A methionine on a helix near the target's N terminus lay at the centre of the binding site, with aromatic side chains of the binder gathered around it. The target was a DUF309 domain-containing protein from Marinobacter, possibly a single domain of it, and the binder was a helical minibinder of 80 residues. All structures and effects on binding described here were computed, so they are plausible estimates rather than measurements.

Target sequence: MEFLCPNHKRMFADLPLDNQQDLWLSWMEHSRSHSQQQDWDNVIALAGSAFDLACLARTRHPETMHVELTLSAIIAYRSLQMRDRAGHARQMVLRALDNLQSQTARHTGLNGYCNTDECIEVLLDASRQPGFFADYLNWPSFPFSQHRVRPARVIH

Starting binder sequence: MERIVEHFARYAAREFPDPDGLREFLTSPHSVRLIDILVDEYRHSDSPAARLVRRLQAMYRRGATGAEYARAVADYLALL

A model of the two together, with the target as the first chain:
């Protein structure tokens, strides 16, 4: 399942990487706003488009945007689950895994940047996802239920 | 983000020389979402790019014709 049509994919393919990253961030921030309103259909469209953009960018820049790809994939697949679209959510995860595991996209993270293996681990372990977002997008308010209970152990 | 607007306009003009095809592209859900985001990003700017995306958004809301879309894009490109 793809979120950008062929015309928009062609249009974005020739953007410089910094412009692709700027657009990716803008789509993700707007998706966050929609998640606060529980508007999951718009979250899916925006995060899905950001994911497709990250995939497109990585065709020319395989050493980067694997974090962006992972972040947008997580928002998209979790939002698809919120809409009871489990089959599409699985397809989303498989698309992300296929990209991250490709020979040309595999990186060790030797430049102090997390590697693709870490991205795969976060994608597959929902408990790590809120921390990953806080580290890379400064999203301390993760839009899906938190897996870690605060130390105060709220008794309600 | 100004390079994104220029790239969008050049692509639209190049790929959709027919006004009805151009309107179909610029009113597609993907283009409308992009235009809405760009209007928000440029809300404090009066650059040619900011004026184009605001004009396109207003035209979408009033159901503008293909000829109007073609003029809007051409007017912007003429400033470059």
């Amino acid at each position: 399942m793809e979120f950008l049509c062929p015309n928009h994919k062609r249009m974005f393919a020739d953007l410089p990487l910094d412009n692709q990253q700027d657009l990716w961030l803008s789509w993700m921030e707007h998706s966050r706003s929609h998640s606060q309103q529980q508007d999951w259909d718009n979250v899916i469209a925006l995060a899905g488009s950001a994911f497709d953009l990250a995939c497109l960018a990585r065709t020319r820049h395989p050493e980067t945007m694997h974090v962006e790809l992972t972040l947008s994939a997580i928002i998209a697949y979790r939002s698809l689950q919120m809409r009871d679209r489990a089959g599409h959510a699985r397809q989303m995860v498989l698309r992300a895994l296929d990209n991250l595991q490709s020979q040309t996209a595999r990186h060790t993270g030797l430049n102090g940047y997390c590697n693709t293996d870490e991205c795969i681990e976060v994608l597959l372990d929902a408990s790590r996802q809120p921390g990953f977002f806080a580290d890379y997008l400064n999203w301390p308010s993760f839009p899906f239920s938190q897996h870690r209970v605060r130390p105060a152990r709220v008794i309600h | 983000m100004e390079r994104i607007v220029e790239h969008f306009a050049r692509y639209a003009a190049r790929e959709f020389p027919d006004p009805d095809g151009l309107r179909e592209f610029l009113t597609s859900p993907h283009s409308v979402r992009l235009i809405d985001i760009l209007v928000d990003e440029y809300r404090h700017s009066d650059s040619p790019a900011a004026r184009l995306v605001r004009r396109l958004q207003a035209m979408y809301r009033r159901g503008a014709t293909g000829a109007e879309y073609a003029r809007a894009v051409a007017d912007y490109l003429a400033l470059l």

In the starting complex, the binder's first helix placed H7, F8 and Y11 around that methionine, target M11. Its second helix set F25 against target N7 and H8, and its third ran from the target's N-terminal loop to target S26, W27 and H30. Each round edited the best design so far, called the reference, and was judged against it. The starting binder was the first reference.

## Round 1: R3I

The edit R3I, in the binder's first helix, was predicted to leave binding about the same. The arginine had only grazed target N19, whereas the isoleucine rested against it. The closer contact brought no evident benefit, and the edit was not kept.

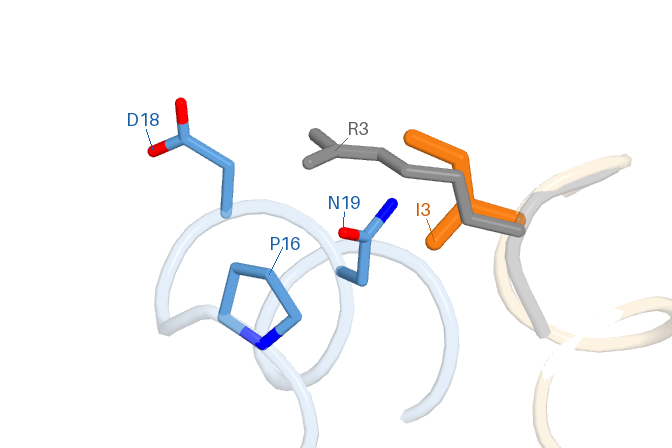
R3I near target P16, D18 and N19, with the old side chain in gray, the new one in orange and target residues in blue. These views use one predicted model apiece and draw its polar contacts as dashes; a bond that most other predictions lack is treated as absent in the text.

## Round 2: D40G

D40G, in the third helix, was predicted to weaken binding. The aspartate had formed a hydrogen bond with target H30, while glycine made no lasting contact. Elsewhere, binder R3 met target P16 and binder M1 left target D22. The lost bond or glycine's tendency to loosen helices could explain the result, and D40 stayed.

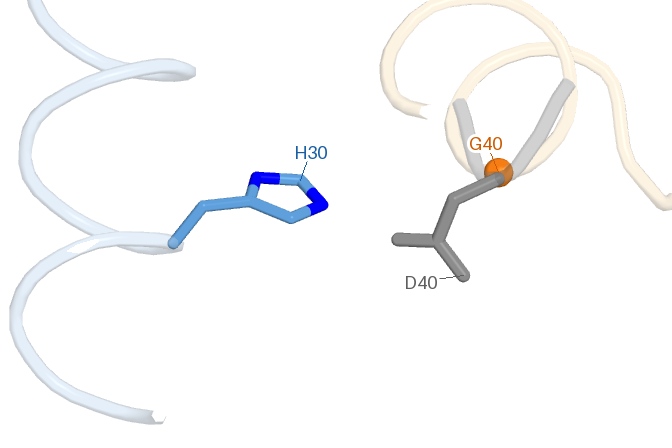
D40G beside target H30.

## Round 3: E41I

At the next position, E41I was predicted to weaken binding greatly. Isoleucine still touched target S26 but could not reproduce the glutamate's hydrogen bond to it. The serine hydroxyl probably needed a polar partner, for which nonpolar contact was a poor substitute. The reference was unchanged.

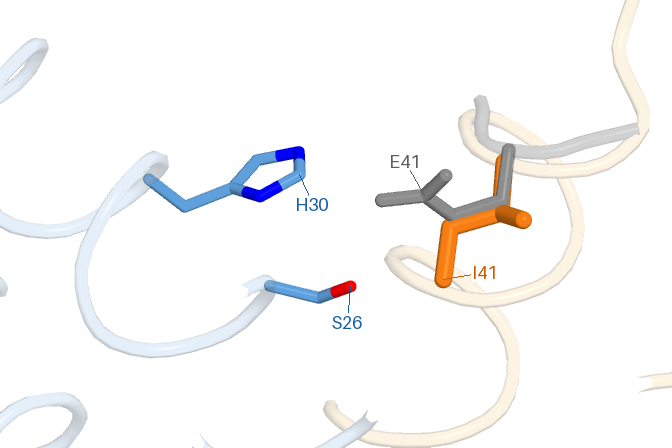
E41I with target S26 and H30.

## Round 4: F16V

Weaker binding was predicted for F16V, in the loop after the binder's first helix. The phenylalanine had only brushed target N7, and valine had no persistent contact. So small a change at the interface did not readily explain the outcome, although the ring may have supported the binder's own fold. F16 was retained.

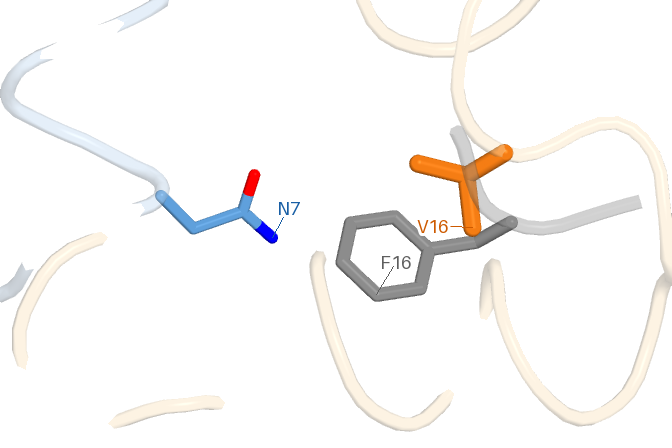
F16V near target N7.

## Round 5: F8L and I37E

Together, F8L in the first helix and I37E in the third were predicted to weaken binding severely. In the reference, binder F8 had leaned on target M11, and I37 on target W27 and H30. The variant could not be placed reliably on the target and was dropped. Removing a ring from beside the methionine and putting a charge against the tryptophan were both plausible costs, but their effects could not be separated.

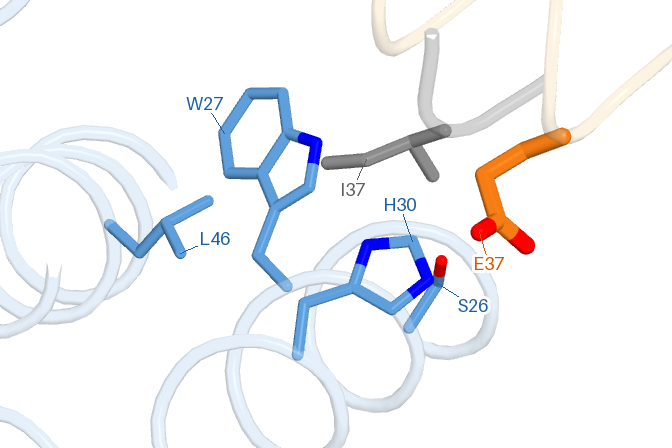
I37E among target S26, W27, H30 and L46.

## Round 6: R3S

R3S made no appreciable difference to predicted binding. Serine replaced the arginine's glancing contact with a hydrogen bond to target N19. At the edge of an interface, such a bond may be worth little more than the bonds to water that it displaces. The reference kept R3.

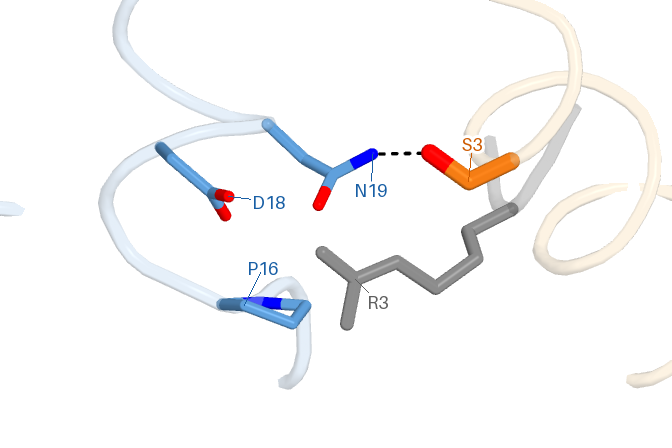
R3S alongside target P16, D18 and N19.

## Round 7: H30F and I37T

The third-helix pair H30F and I37T was predicted to weaken binding. Binder H30 had hydrogen-bonded to the backbone of target F3 and touched L4, C5 and H8. Phenylalanine stayed against target L4 and H8 and reached F12 and W27, but gave up the backbone bond and the C5 contact. Threonine kept the isoleucine's neighbours, target W27 and H30, and added a hydrogen bond to W27.

Binder D40 and E41 also settled against target H30 and S26, respectively, while binder S31 lost its backbone hydrogen bond to target H8. The lost backbone bonds may have outweighed the new packing, or position 37 may have tolerated polarity poorly. Neither edit was carried forward.

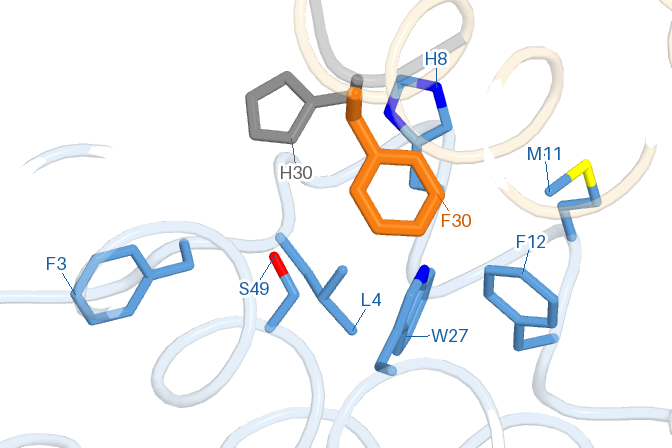
H30F surrounded by target residues including F3, L4, H8, F12 and W27.

## Round 8: H7L and R33L

Combining H7L in the first helix with R33L in the third was predicted to weaken binding sharply. Binder H7 had hydrogen-bonded to the backbone of target M11 and lain against M11, D14 and L15, while R33 had rested on target A45 and L46. No dependable bound arrangement emerged for the variant, and it was set aside. A leucine side chain could not supply the histidine's hydrogen bond, but either edit might have been responsible.

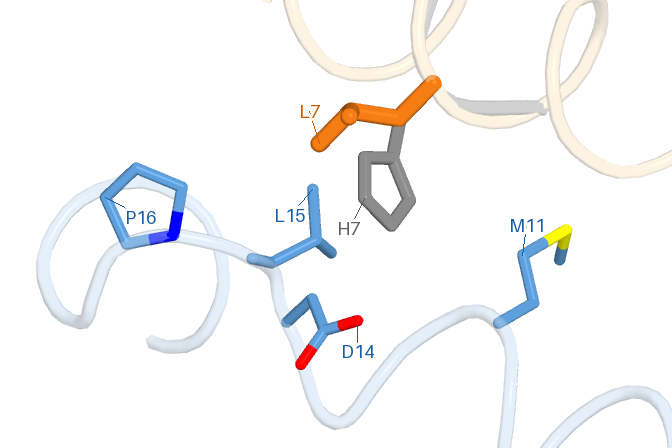
H7L, with the variant overlaid on the earlier design's pose, beside target M11, D14, L15 and P16.

## Round 9: F25T

F25T, in the second helix, was predicted to weaken binding by a wide margin. The phenylalanine had covered target N7 and H8, whereas the short threonine scarcely reached N7. Binder Y11 also lost its hydrogen bond to the backbone of target N7, and binder S31 its backbone bond to target H8. The ring therefore seemed to brace neighbouring interactions as well as fill space, and it was retained.

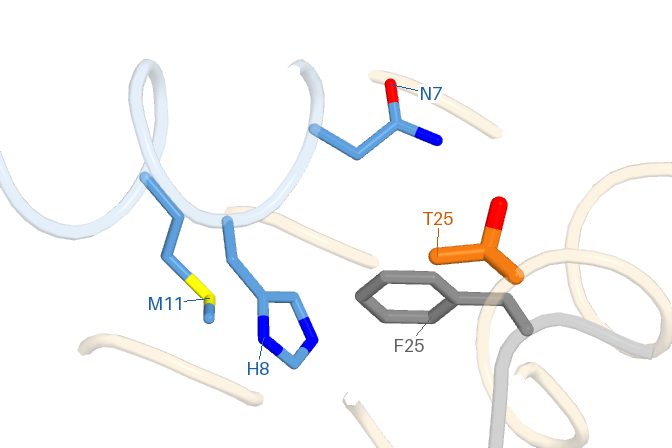
F25T facing target N7, H8 and M11.

## Round 10: I4S

Much weaker binding was predicted for I4S, early in the first helix. The isoleucine had nestled against target L15 and N19, and with serine the binder's position on the target became uncertain. A small polar side chain presumably could not cover the target's leucine, which suggested that position 4 served as a hydrophobic anchor. The reference stood.

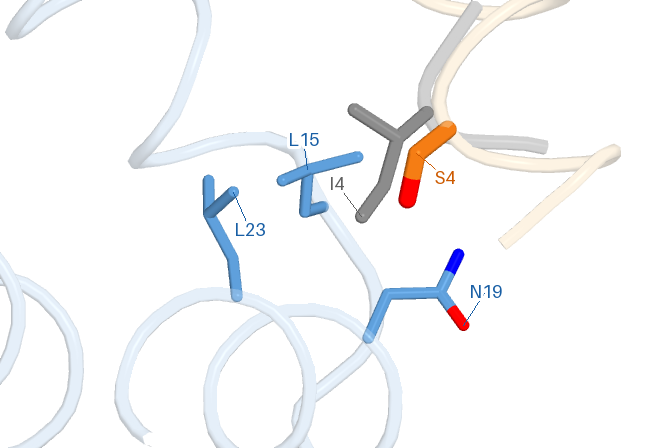
I4S with target L15, N19 and L23.

## Round 11: R3F

With R3F, predicted binding was essentially unchanged. The ring spread over target L15, P16 and N19, well beyond the arginine's faint contact with N19, but was not adopted. Aliphatic, polar and aromatic replacements had now all fared like arginine, suggesting that contacts from this position mattered little.

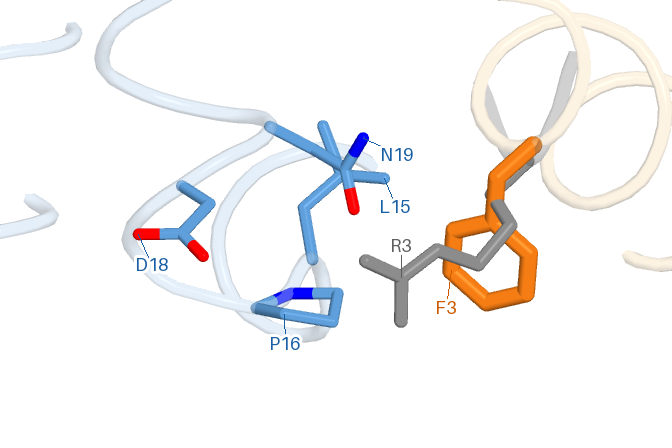
R3F next to target L15, P16, D18 and N19.

## Round 12: Y11W and I37V

Y11W in the first helix and I37V in the third were together predicted to strengthen binding greatly. The tyrosine had hydrogen-bonded to the side chain and backbone of target N7 and touched R10 and M11. Tryptophan gave up those bonds and lay across N7, R10 and M11, and a salt bridge appeared between binder E15 and target R10. Valine preserved the isoleucine's contacts with target W27 and H30.

The broad indole may have fitted this surface better, and the smaller valine may have eased packing while remaining nonpolar. Neither edit was tested alone, so the gain belonged to the pair. This variant became the reference.

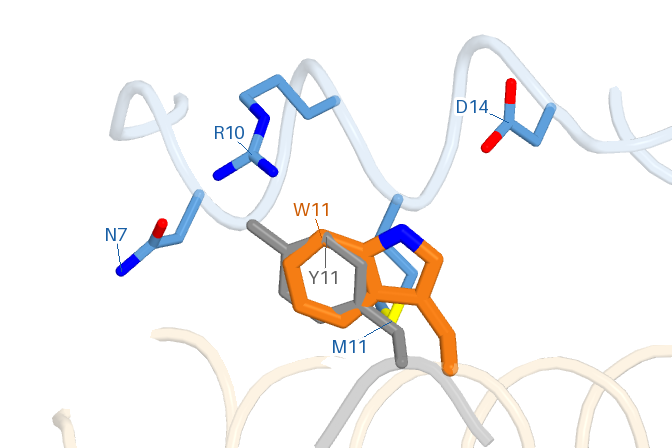
Y11W against target N7, R10, M11 and D14.

## Round 13: W11K

Applied to the new reference, W11K was predicted to weaken binding drastically. Lysine still touched target M11 and formed a salt bridge with D14, but lost the tryptophan's contacts with N7 and R10. An exposed charge pair apparently could not replace the flat aromatic surface that both tyrosine and tryptophan had offered. W11 was kept.

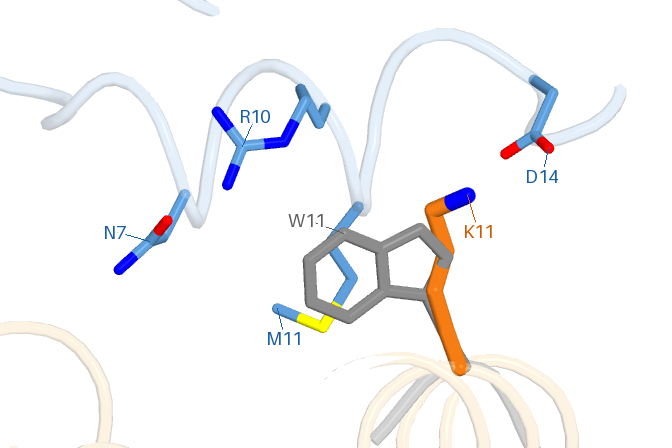
W11K with target N7, R10, M11 and D14.

## Round 14: E41D

E41D, which shortened an acidic side chain in the third helix, was predicted to strengthen binding. Glutamate had hydrogen-bonded to target S26 and merely touched target H30, whereas aspartate hydrogen-bonded to both. Meanwhile, binder D40 lost its own bond to that histidine, and binder I4 lost contact with target N19. The shorter carboxylate was probably better placed to bridge the polar pair, consistent with the poor showing of isoleucine here. The edit joined the reference.

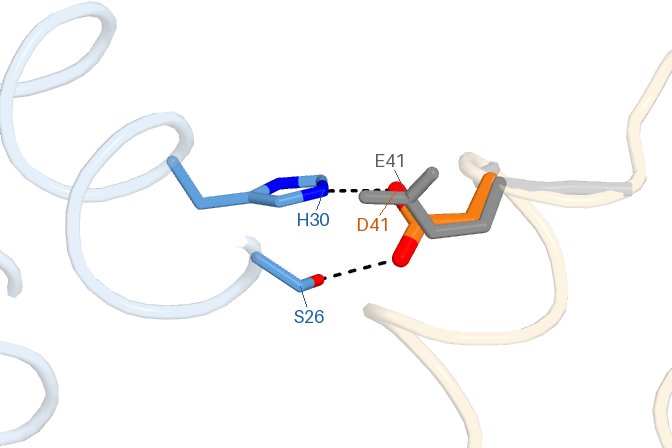
E41D beside target S26 and H30.

## Round 15: H30N

Stronger binding was predicted for H30N, in the binder's third helix. Asparagine preserved the histidine's hydrogen bond to the backbone of target F3 and its contacts with L4 and H8, and turned a simple contact with C5 into a backbone hydrogen bond. A compact amide that both donates and accepts hydrogen bonds likely suited the exposed backbone of this loop. The edit was carried forward.

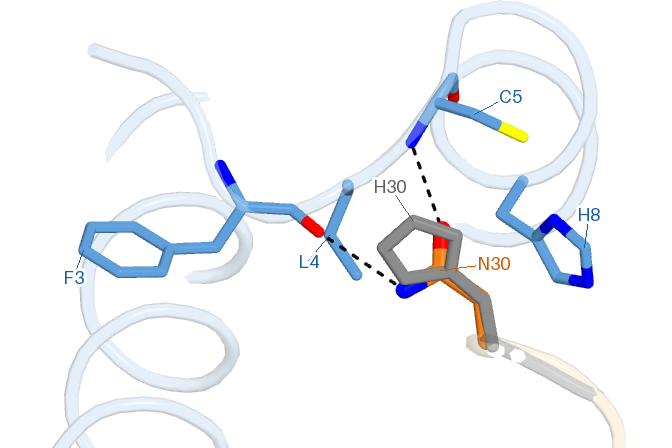
H30N near target F3, L4, C5 and H8.

## Round 16: I4L and A50G

I4L in the first helix and A50G in the fourth were jointly predicted to leave binding much as it was. In the current reference, I4 touched target N19 and L23, whereas leucine touched L15 and L23. Position 50 made no sustained target contact with either side chain. Leucine seemed to preserve the hydrophobic anchor that serine had removed, although offsetting effects of the two edits could not be excluded. Neither was kept.

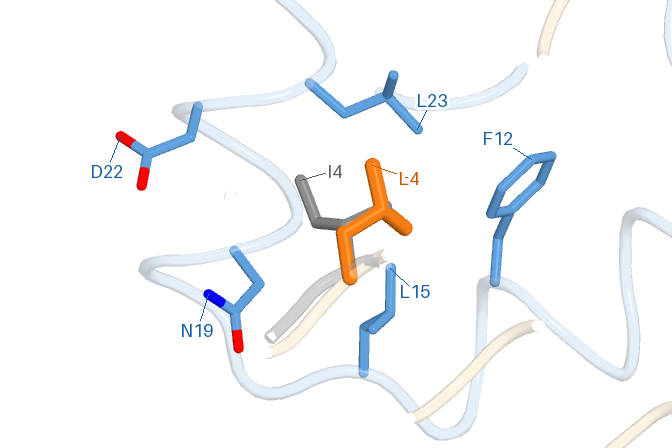
I4L among target F12, L15, N19, D22 and L23.

## The best design and what the predictions favored

The best design was the reference established in round 15. It carried Y11W, H30N, I37V and E41D and was predicted to bind far more strongly than the starting binder.

Final binder sequence: MERIVEHFARWAAREFPDPDGLREFLTSPNSVRLIDVLVDDYRHSDSPAARLVRRLQAMYRRGATGAEYARAVADYLALL

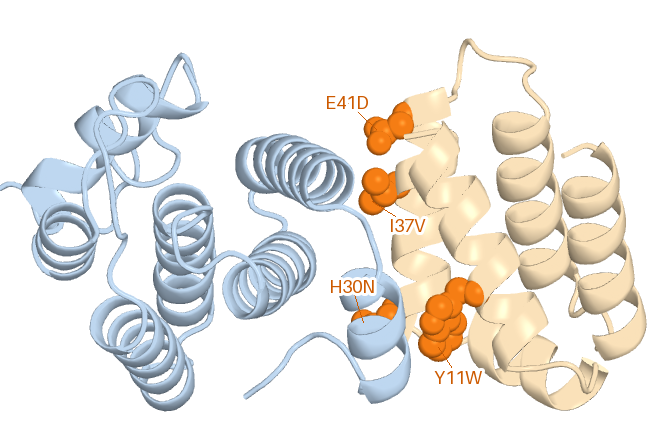
The final complex, with the target in pale blue, the binder in pale orange and the side chains that differ from the start as orange spheres.

The predictions favored large aromatic side chains over target N7, H8, R10 and M11, namely tryptophan at binder position 11 and phenylalanine at 25. They also favored an aliphatic anchor at position 4. Binder H7, F8, R33 and V37 contacted the target in the best design, but those positions were edited only in pairs, so their individual needs remained less certain. At the polar sites, the preferred binder residues were short hydrogen-bonding ones: asparagine at 30 for the target's loop backbone, and aspartate at 41 for target S26 and H30.

The predictions disfavored small polar residues at binder positions 4 and 25, lysine at 11, valine at 16, glycine at 40 and isoleucine at 41, as well as both pairs that made position 37 polar. Extra contacts from peripheral position 3 earned nothing. Overall, they favored a binder that kept the target's methionine and nearby nonpolar surface covered and met its polar groups with well-placed hydrogen bonds.